The target is a fasciclin domain-containing protein from Thiorhodococcus minor.

Target sequence: MDERLKGKGPYTIFVPLDSAFDQLSEAQRQRLMENDEAMSKLISRHIVSGRIGMTDLMQMDEVETIDGNAVALASGPGPNLRYGGSEVVKGNLAAGNGIVHVVDRVLM

Starting nanobody, numbered sequentially along the chain: QVQLVESGGGSVQAGGSLRLSCAASGYTFSDYLIAWFRQAPGKGDERVAVINPRSGTTNYADSVKGRFTISQDNAKNTVYLQMNSLKPEDTALYYCASVDTDIYYVGYTNWGQGTQVTVSS

Modelled complex:
């Protein structure tokens, strides 16, 4: 557990489906396996401070991840909210004092 | 079933104004998040405004901030989009959408058929 996250919750976590990881190229997988900083940044792009449910996300244009980067939020003609280049496929899952949303792609 | 019916579209000269209405039947708006979208020819859909009728919270696309205003009349189950200082780039099919926040959802679940807005230069 990253010690920087201790005592700072709650968090909203965007968790990719297992199949989303199958979409990574061999080069992308190799980079993540060889570089702890790259893996840490990948993980941090999926974590947002605060408990942010779907109702709030659908009213927002972006969220800031725990490493300070912005991720765009968009609703479009499809039924699903987009988190960056990914779609939320299951939302509002309780996870301790936080919340999980499942997405269909890894946000690189 | 929730039904959404848009009205108020039409043709207007650049710089003009229009007010769109989105009337709901089958549910009260106080339980729904409501948004206006537009689809311009050859472009994808854009959410131009959203309102949470329970809280009154609103948000706007950058392209329309300061020119468009979303508002509601819960007694009439109607959401409005006031569009001022219209530009030719605002020409699009405008439609409203809603979601029932009391059920499993990941996006908008109800969609209107839309009302055409045409802005001539």
């Amino acid at each position: 557990m990253d010690e920087r996250l201790k005592g700072k919750g709650p968090y909203t976590i965007f968790v990719p489906l297992d199949s989303a990881f199958d979409q990574l190229s061999e080069a992308q997988r190799q980079r993540l396996m060889e570089n702890d900083e790259a893996m840490s940044k990948l993980i941090s792009r999926h974590i947002v401070s605060g408990r942010i449910g779907m109702t709030d996300l659908m009213q927002m244009d972006e969220v800031e991840t725990i490493d300070g980067n912005a991720v765009a939020l968009a609703s479009g003609p499809g039924p699903n909210l987009r988190y960056g280049g990914s779609e939320v496929v299951k939302g509002n899952l309780a996870a301790g004092n936080g919340i999980v949303h499942v997405v269909d792609r890894v946000l690189m | 079933q929730v039904q959404l019916v848009e009205s108020g579209g039409g043709s207007v000269q650049a710089g003009g104004s229009l007010r769109l209405s989105c009337a709901a039947s089958g549910y009260t708006f106080s339980d729904y998040l409501i948004a206006w979208f537009r689809q311009a020819p050859g472009k994808g859909d854009e959410r131009v405004a959203v309102i949470n009728p329970r809280s009154g919270t609103t948000n706007y696309a950058d392209s329309v901030k300061g020119r468009f205003t979303i508002s509601q009349d819960n007694a009439k189950n109607t959401v409005y989009l006031q569009m001022n200082s219209l530009k030719p780039e605002d020409t699009a099919l405008y439609y409203c959408a809603s979601v029932d926040t009391d059920i499993y959802y990941v996006g908008y679940t109800n969609w209107g058929q839309g009302t055409q807005v045409t802005v001539s230069s």

All structures and effects described here are computed, and none has been confirmed by experiment.

Problem: The starting nanobody has no reliably modelled position on the target, so Leu33 in its CDR1 has no known partner. What does L33K do?

Solution: Predicted affinity decreases. The lysine variant cannot be placed with confidence either, so no contact explains the loss. The starting design remains the parent sequence.

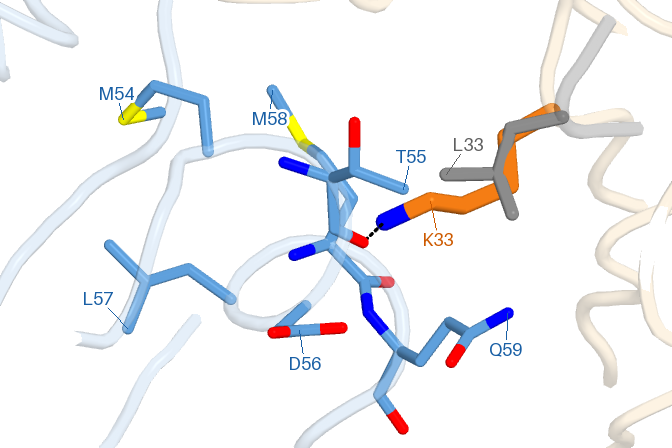
L33K beside target residues Met54 to Gln59, with the old side chain gray, the new one orange and the target's residues blue. The close-ups each come from a single predicted structure, whose polar contacts are dashed; the discussion ignores those that don't recur across predictions.

Problem: How does L33I+G107K fare, changing CDR1 and CDR3 at sites whose contacts are unknown?

Solution: It is predicted to bind more weakly and is set aside. Its placement stays uncertain, and the effects of the isoleucine and the lysine cannot be separated.

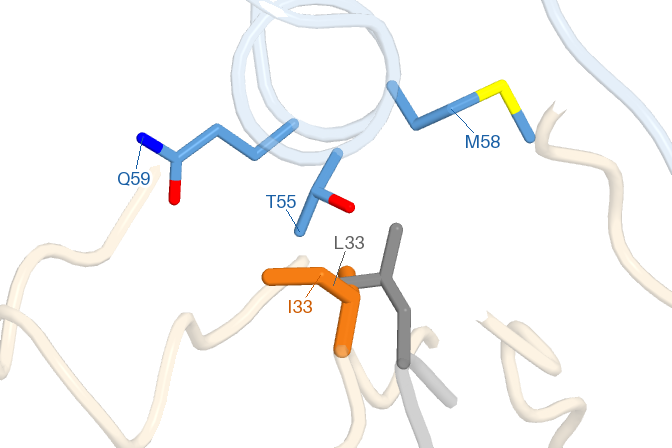
L33I with target residues Thr55, Met58 and Gln59.

Problem: L33R+N52D puts a positive charge in CDR1 and a negative one in CDR2, again without established contacts. What follows?

Solution: Computed binding goes down, with no dependable structure to show why. The parent sequence stays.

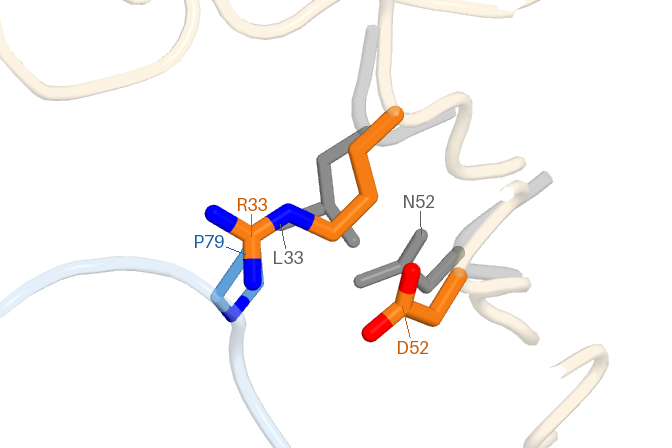
L33R+N52D near target Pro79, with the old binder superimposed on the new pose.

Problem: What happens when Y105E swaps a CDR3 aromatic ring, its partners undefined, for an acid?

Solution: Predicted affinity is essentially unchanged, and the replacement is not kept. With neither version convincingly docked, this says little about what the position needs.

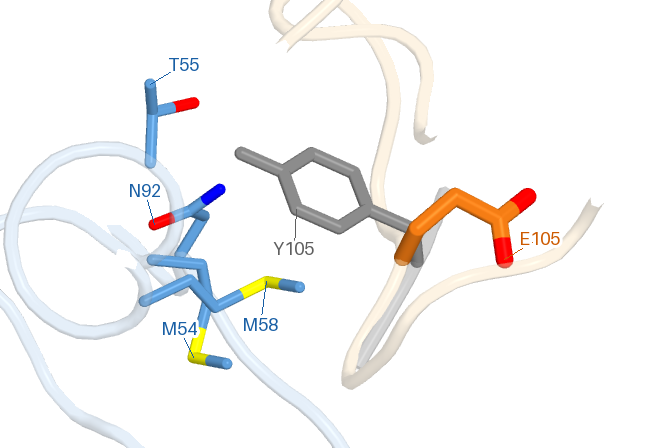
Y105E with target residues Met54, Thr55, Met58 and Asn92.

Problem: Val106 in the binder's CDR3 also lacks a trustworthy placement. What is the effect of lengthening it with V106L?

Solution: Predicted affinity is lower. The complex remains too uncertain to supply a reason, and valine stays.

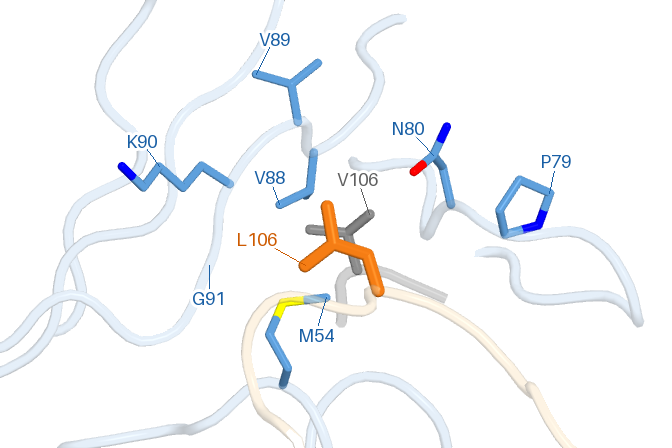
V106L with target residues including Asn80, Val88 and Lys90.

Problem: L33W+T101L puts larger hydrophobic side chains in CDR1 and CDR3, where no contacts are yet established. How does it compare?

Solution: This variant is predicted to bind more weakly and is dropped. It has no credible docking arrangement to interpret.

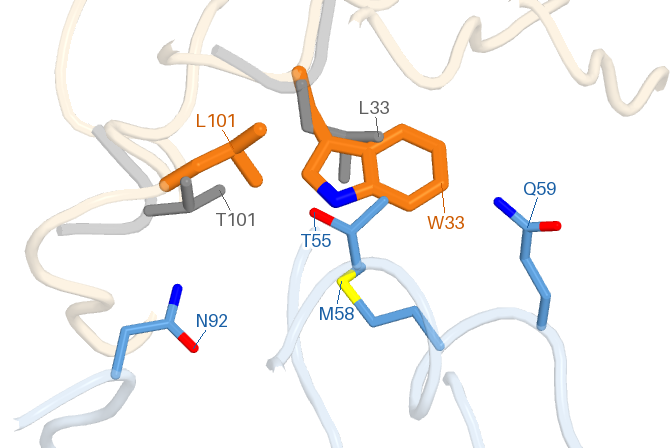
L33W+T101L with target residues Thr55, Met58, Gln59 and Asn92, the old binder overlaid on the new pose.

Problem: What does T101L do alone, at the same CDR3 threonine of unknown contacts?

Solution: Predicted affinity increases greatly, and this becomes the parent sequence. The nanobody now has a well-defined place on the target, yet Leu101 only grazes target Thr55. So slight a contact hardly explains the gain; leucine may instead favor a CDR3 shape that lets its neighbors engage. The previous variant differs only by Trp33, so tryptophan there evidently cancels the benefit.

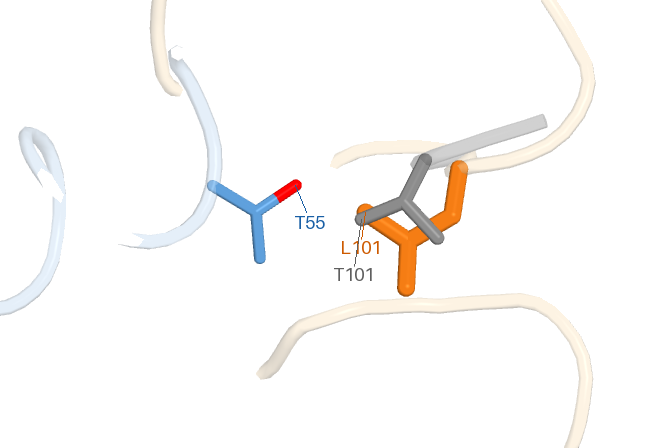
T101L beside target Thr55.

Problem: Tyr108 in the binder's CDR3 rests against target Met58 and Ser75 and hydrogen bonds to the Met58 backbone. What comes of Y108S?

Solution: Computed binding goes down, and tyrosine stays. Ser108 has no lasting contact with the target, and the nanobody shifts. Its framework residues Phe37 and Asp45 pick up contacts around target Gly78, while its Leu33 leaves Met58 and Gln59 and its Tyr104 loses a hydrogen bond to Gly91. Serine is probably too small to replace the ring against the methionine.

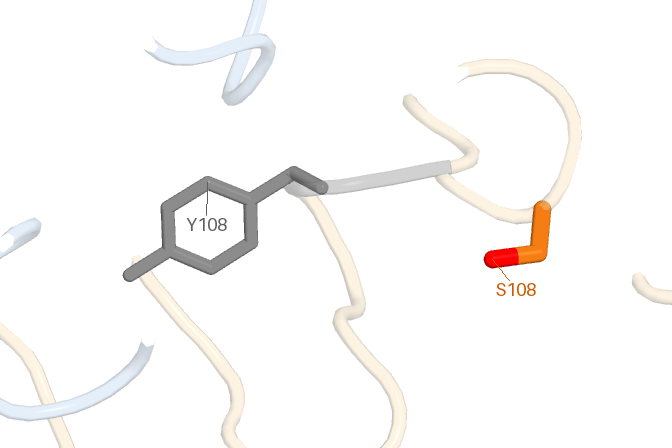
Y108S, with the old binder overlaid on the new pose and no target residue near enough to draw.

Problem: Asn52 in the binder's CDR2 only brushes target Thr55. How does N52F affect the design?

Solution: Predicted affinity falls sharply, and the variant is discarded. The nanobody can no longer be placed reliably. The light original contact does not account for this, though a phenyl ring may be too bulky for the space beside the target's helix.

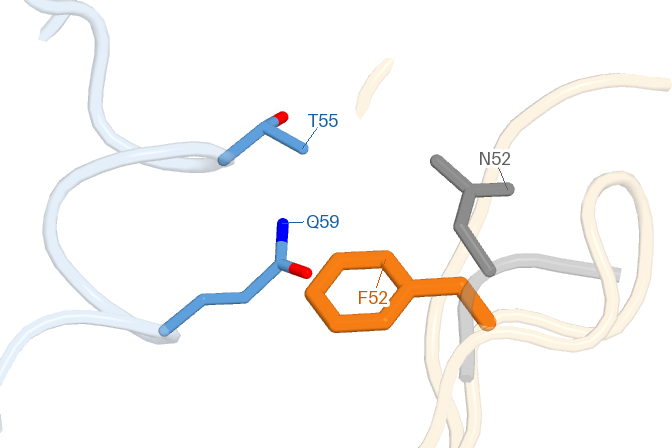
N52F with target residues Thr55 and Gln59.

Problem: Binder Val106 nestles against target Asn80, Val88 and Lys90, and its backbone hydrogen bonds to that of Leu81. What does V106P do?

Solution: The variant is predicted to bind far more weakly, so valine is retained. No convincing complex remains. Proline lacks a backbone NH and restricts the chain's shape, either of which could disrupt the pairing with Leu81.

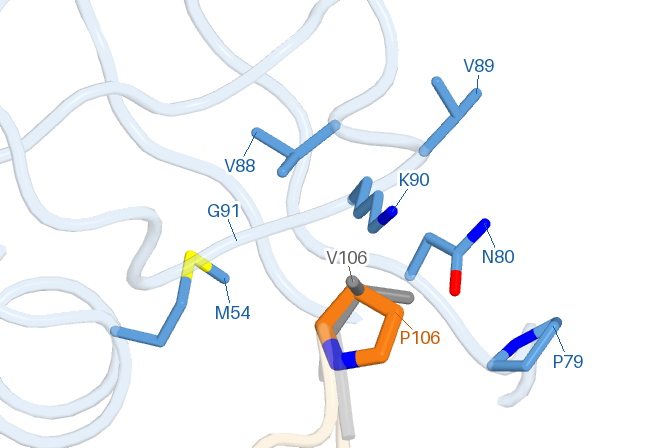
V106P with target residues including Asn80, Val88 and Lys90.

Problem: Binder Asp31, in CDR1, has no persistent target contact, while Tyr108 lies against target Met58 and Ser75 and hydrogen bonds to the Met58 backbone. What is the result of D31N+Y108F?

Solution: Predicted affinity is higher, and both replacements enter the parent sequence. Asn31 likewise stays clear of the target. Phe108 keeps the packing without the hydrogen bond, and binder Trp111 gains a hydrogen bond to the backbone of target Gly78. Together with the serine result, this suggests that the ring matters more than the hydroxyl, although neither replacement can be credited alone.

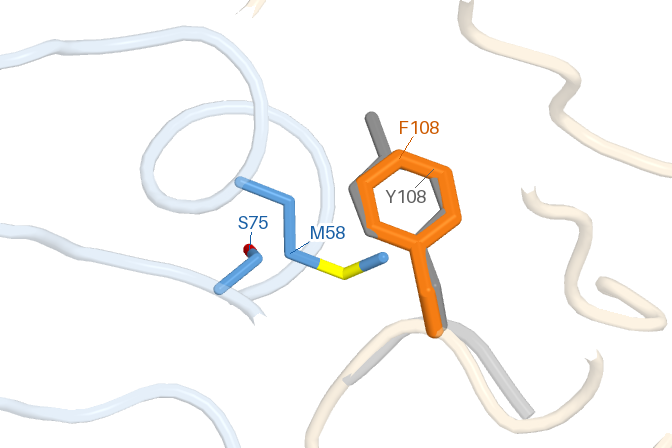
Y108F with target residues Met58 and Ser75.

Problem: In this parent sequence, Val106 still contacts target Asn80, Val88 and Lys90 and pairs with the Leu81 backbone. How does V106L fare here?

Solution: Computed binding drops steeply, and the replacement is rejected. The docking becomes uncertain. Leucine is hydrophobic too, so the likely issue is shape: it reaches farther than valine and is less inclined toward an extended backbone.

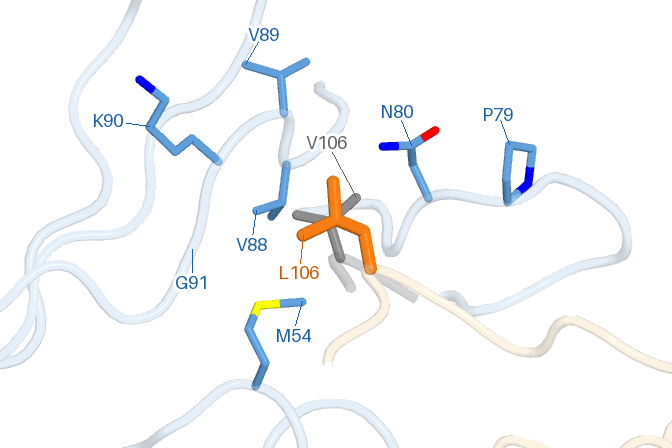
V106L among target residues including Asn80, Val88 and Lys90.

Problem: V106E+F108N makes polar both the valine lying against target Asn80, Val88 and Lys90 and the ring lying against Met58 and Ser75. What happens?

Solution: Predicted affinity is much lower, and the parent sequence stands. The nanobody moves, bringing Glu106 near the like charge of target Glu87 and pairing its backbone with Val89 instead of Leu81. Asn108 makes no steady contact. Binder Arg47 and Asn59 let go of target Gln59, and new contacts with target Thr55, Gly78 and Pro79 do not compensate. Charge repulsion and lost hydrophobic packing probably both contribute.

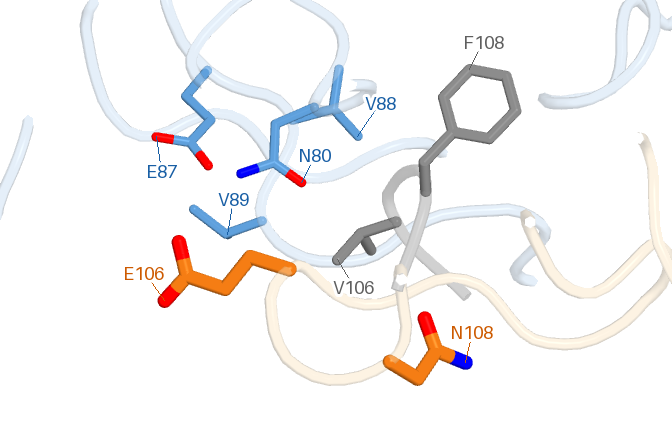
V106E+F108N with target residues Asn80, Glu87, Val88 and Val89, the old binder superimposed on the new pose.

Problem: Binder Leu33 touches target Met58, and binder Gly107 forms a backbone hydrogen bond with target Pro79. What does L33N+G107I bring?

Solution: Predicted affinity decreases greatly, and neither replacement is kept. The complex loses its defined arrangement. Asparagine may be a poor partner for methionine, or isoleucine may crowd a close backbone approach; the pair cannot distinguish these.

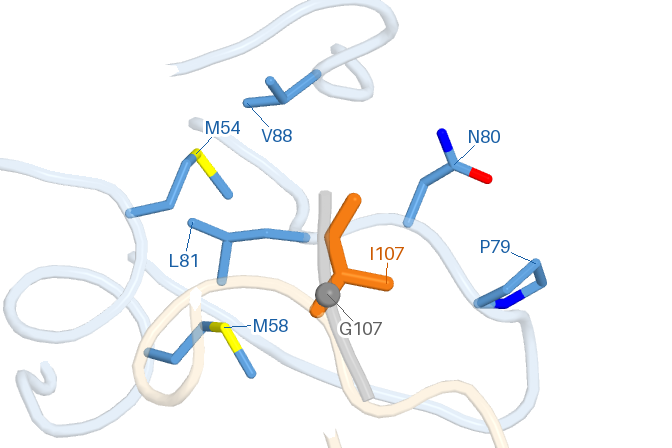
G107I with target residues including Met58, Pro79 and Leu81, the variant overlaid on the earlier design's pose.

Problem: In the binder's CDR3, Tyr105 lies on target Met54 and Met58 and hydrogen bonds to Thr55, while Thr109 leans on Pro79. How does Y105K+T109V compare?

Solution: It is predicted to bind much more weakly and is left behind. No reliable placement emerges. Losing the ring over the methionines is a plausible cause, but Val109 is not tested alone. The earlier indifference to Y105E came in a design with no settled interface to lose.

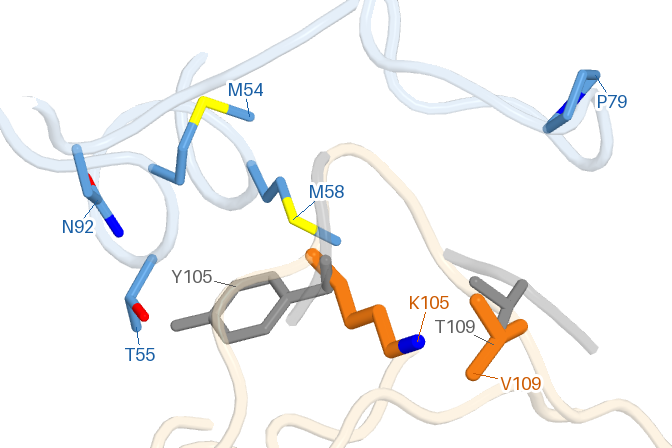
Y105K+T109V with target residues including Met54, Thr55, Met58 and Pro79.

Problem: What does V106Q, a neutral polar replacement, do at the valine that meets target Asn80, Val88 and Lys90?

Solution: Computed binding goes down heavily, and valine again stays. The model cannot settle on a complex. As with leucine, a longer side chain seems to fit poorly, and the amide may also be costly to bury.

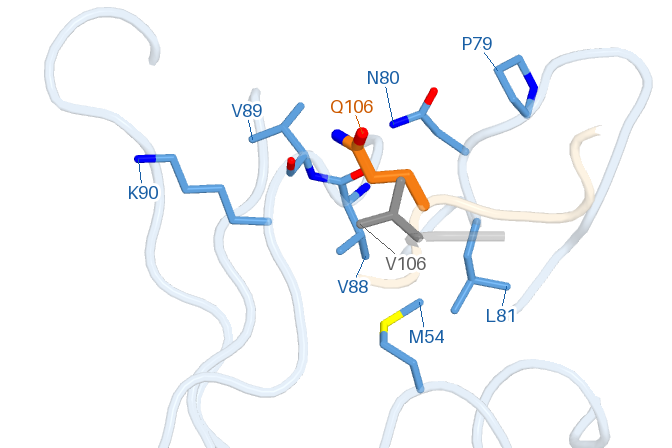
V106Q with target residues including Asn80, Leu81, Val88 and Lys90, the variant overlaid on the earlier design's pose.

Problem: In the binder's CDR3, Ile103 makes no consistent target contact, while Tyr104 touches target Lys90 and hydrogen bonds to the Gly91 backbone. What is the effect of I103T+Y104H?

Solution: Predicted affinity increases, making this the parent sequence. Neither new residue holds a steady contact with the target. Binder Val106 adds packing against target Val89, while binder Asn59 loses its hydrogen bond to target Gln59. The loop may seat Val106 better, but the contacts do not clearly explain the gain or assign it to either replacement.

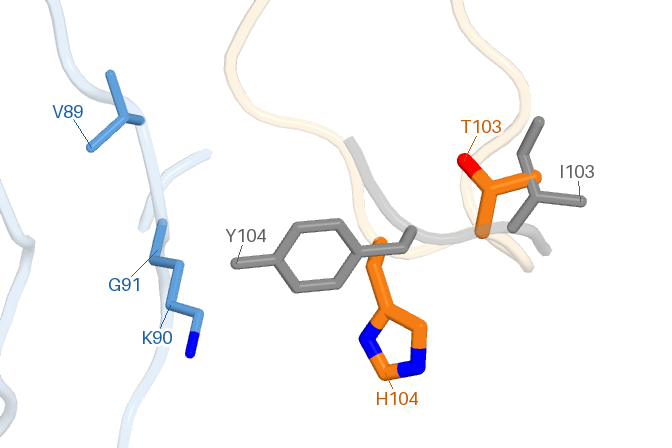
I103T+Y104H with target residues Val89, Lys90 and Gly91.

Problem: Binder Val106 now contacts target Asn80, Val88, Val89 and Lys90 and pairs with Leu81, while Phe108 rests on Met58. What does V106A+F108Y do?

Solution: Predicted affinity is far lower, and the parent sequence is unchanged. Ala106 keeps the backbone pairing and most neighbors but loses Lys90. Tyr108 still touches Met58 and adds a backbone hydrogen bond with Pro79. Elsewhere, binder Leu33 and His104 gain contact with target Gln59 and Lys90, while binder Arg47 and Trp111 lose Met60 and Ser75, respectively. Alanine probably underfills valine's space, though the tyrosine may share responsibility.

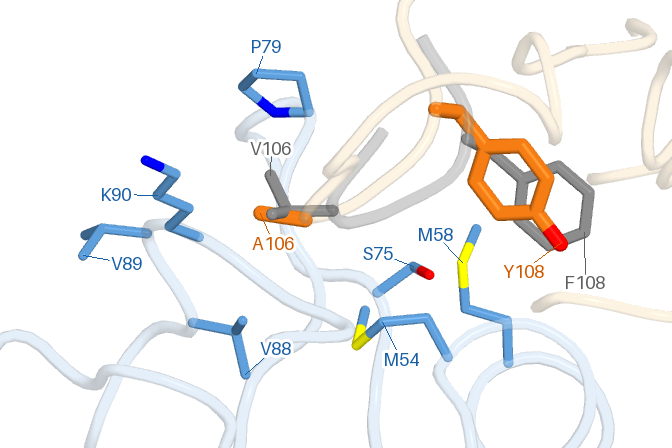
V106A+F108Y with target residues including Met58, Pro79, Val88 and Lys90.

The best design overall carries D31N+T101L+I103T+Y104H+Y108F. It has a confidently modelled interface and is predicted to bind far more tightly than the starting nanobody.

Final sequence: QVQLVESGGGSVQAGGSLRLSCAASGYTFSNYLIAWFRQAPGKGDERVAVINPRSGTTNYADSVKGRFTISQDNAKNTVYLQMNSLKPEDTALYYCASVDLDTHYVGFTNWGQGTQVTVSS

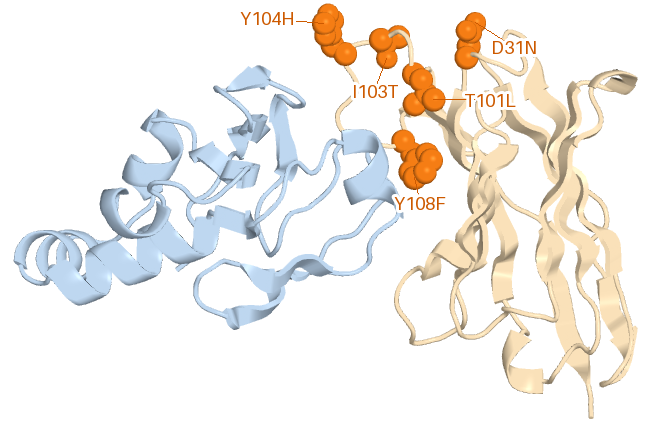
The whole final complex, with the target pale blue, the binder pale orange and side chains that differ from the start as orange spheres.

The predictions favor a binder whose CDR3 residues 105 to 109 bridge the target's Met54 to Gln59 helix, its Pro79 to Leu81 loop and its Val88 to Lys90 strand. On the binder, Tyr105 covers the methionines and hydrogen bonds to Thr55, while an aromatic ring at 108, phenylalanine in the best design, joins Val99 against Met58. Position 106 favors compact, branched valine over every alternative tried. Its backbone and that of Gly107 pair with target Leu81 and Pro79, and Thr109 rests on that proline.

The framework extends this interface in the model. Binder Arg47 forms a salt bridge with target Asp61 and hydrogen bonds to the Met58 and Gln59 backbone, with CDR2 Val50 also touching Gln59. Binder Phe37 meets target Ser75, and Trp111 lies along Ser75 to Pro77. These binder residues are never varied, so their importance is inferred from structure alone.

The predictions also favor leucine at binder position 101, apparently for an indirect reason, and accept polar residues at 103 and 104. They disfavor proline or longer side chains at 106, small polar residues at 108, phenylalanine at 52 and tryptophan at 33. Variants with paired replacements add more tentative warnings against an acid near target Glu87, alanine at 106, bulk at 107 and lysine at 105.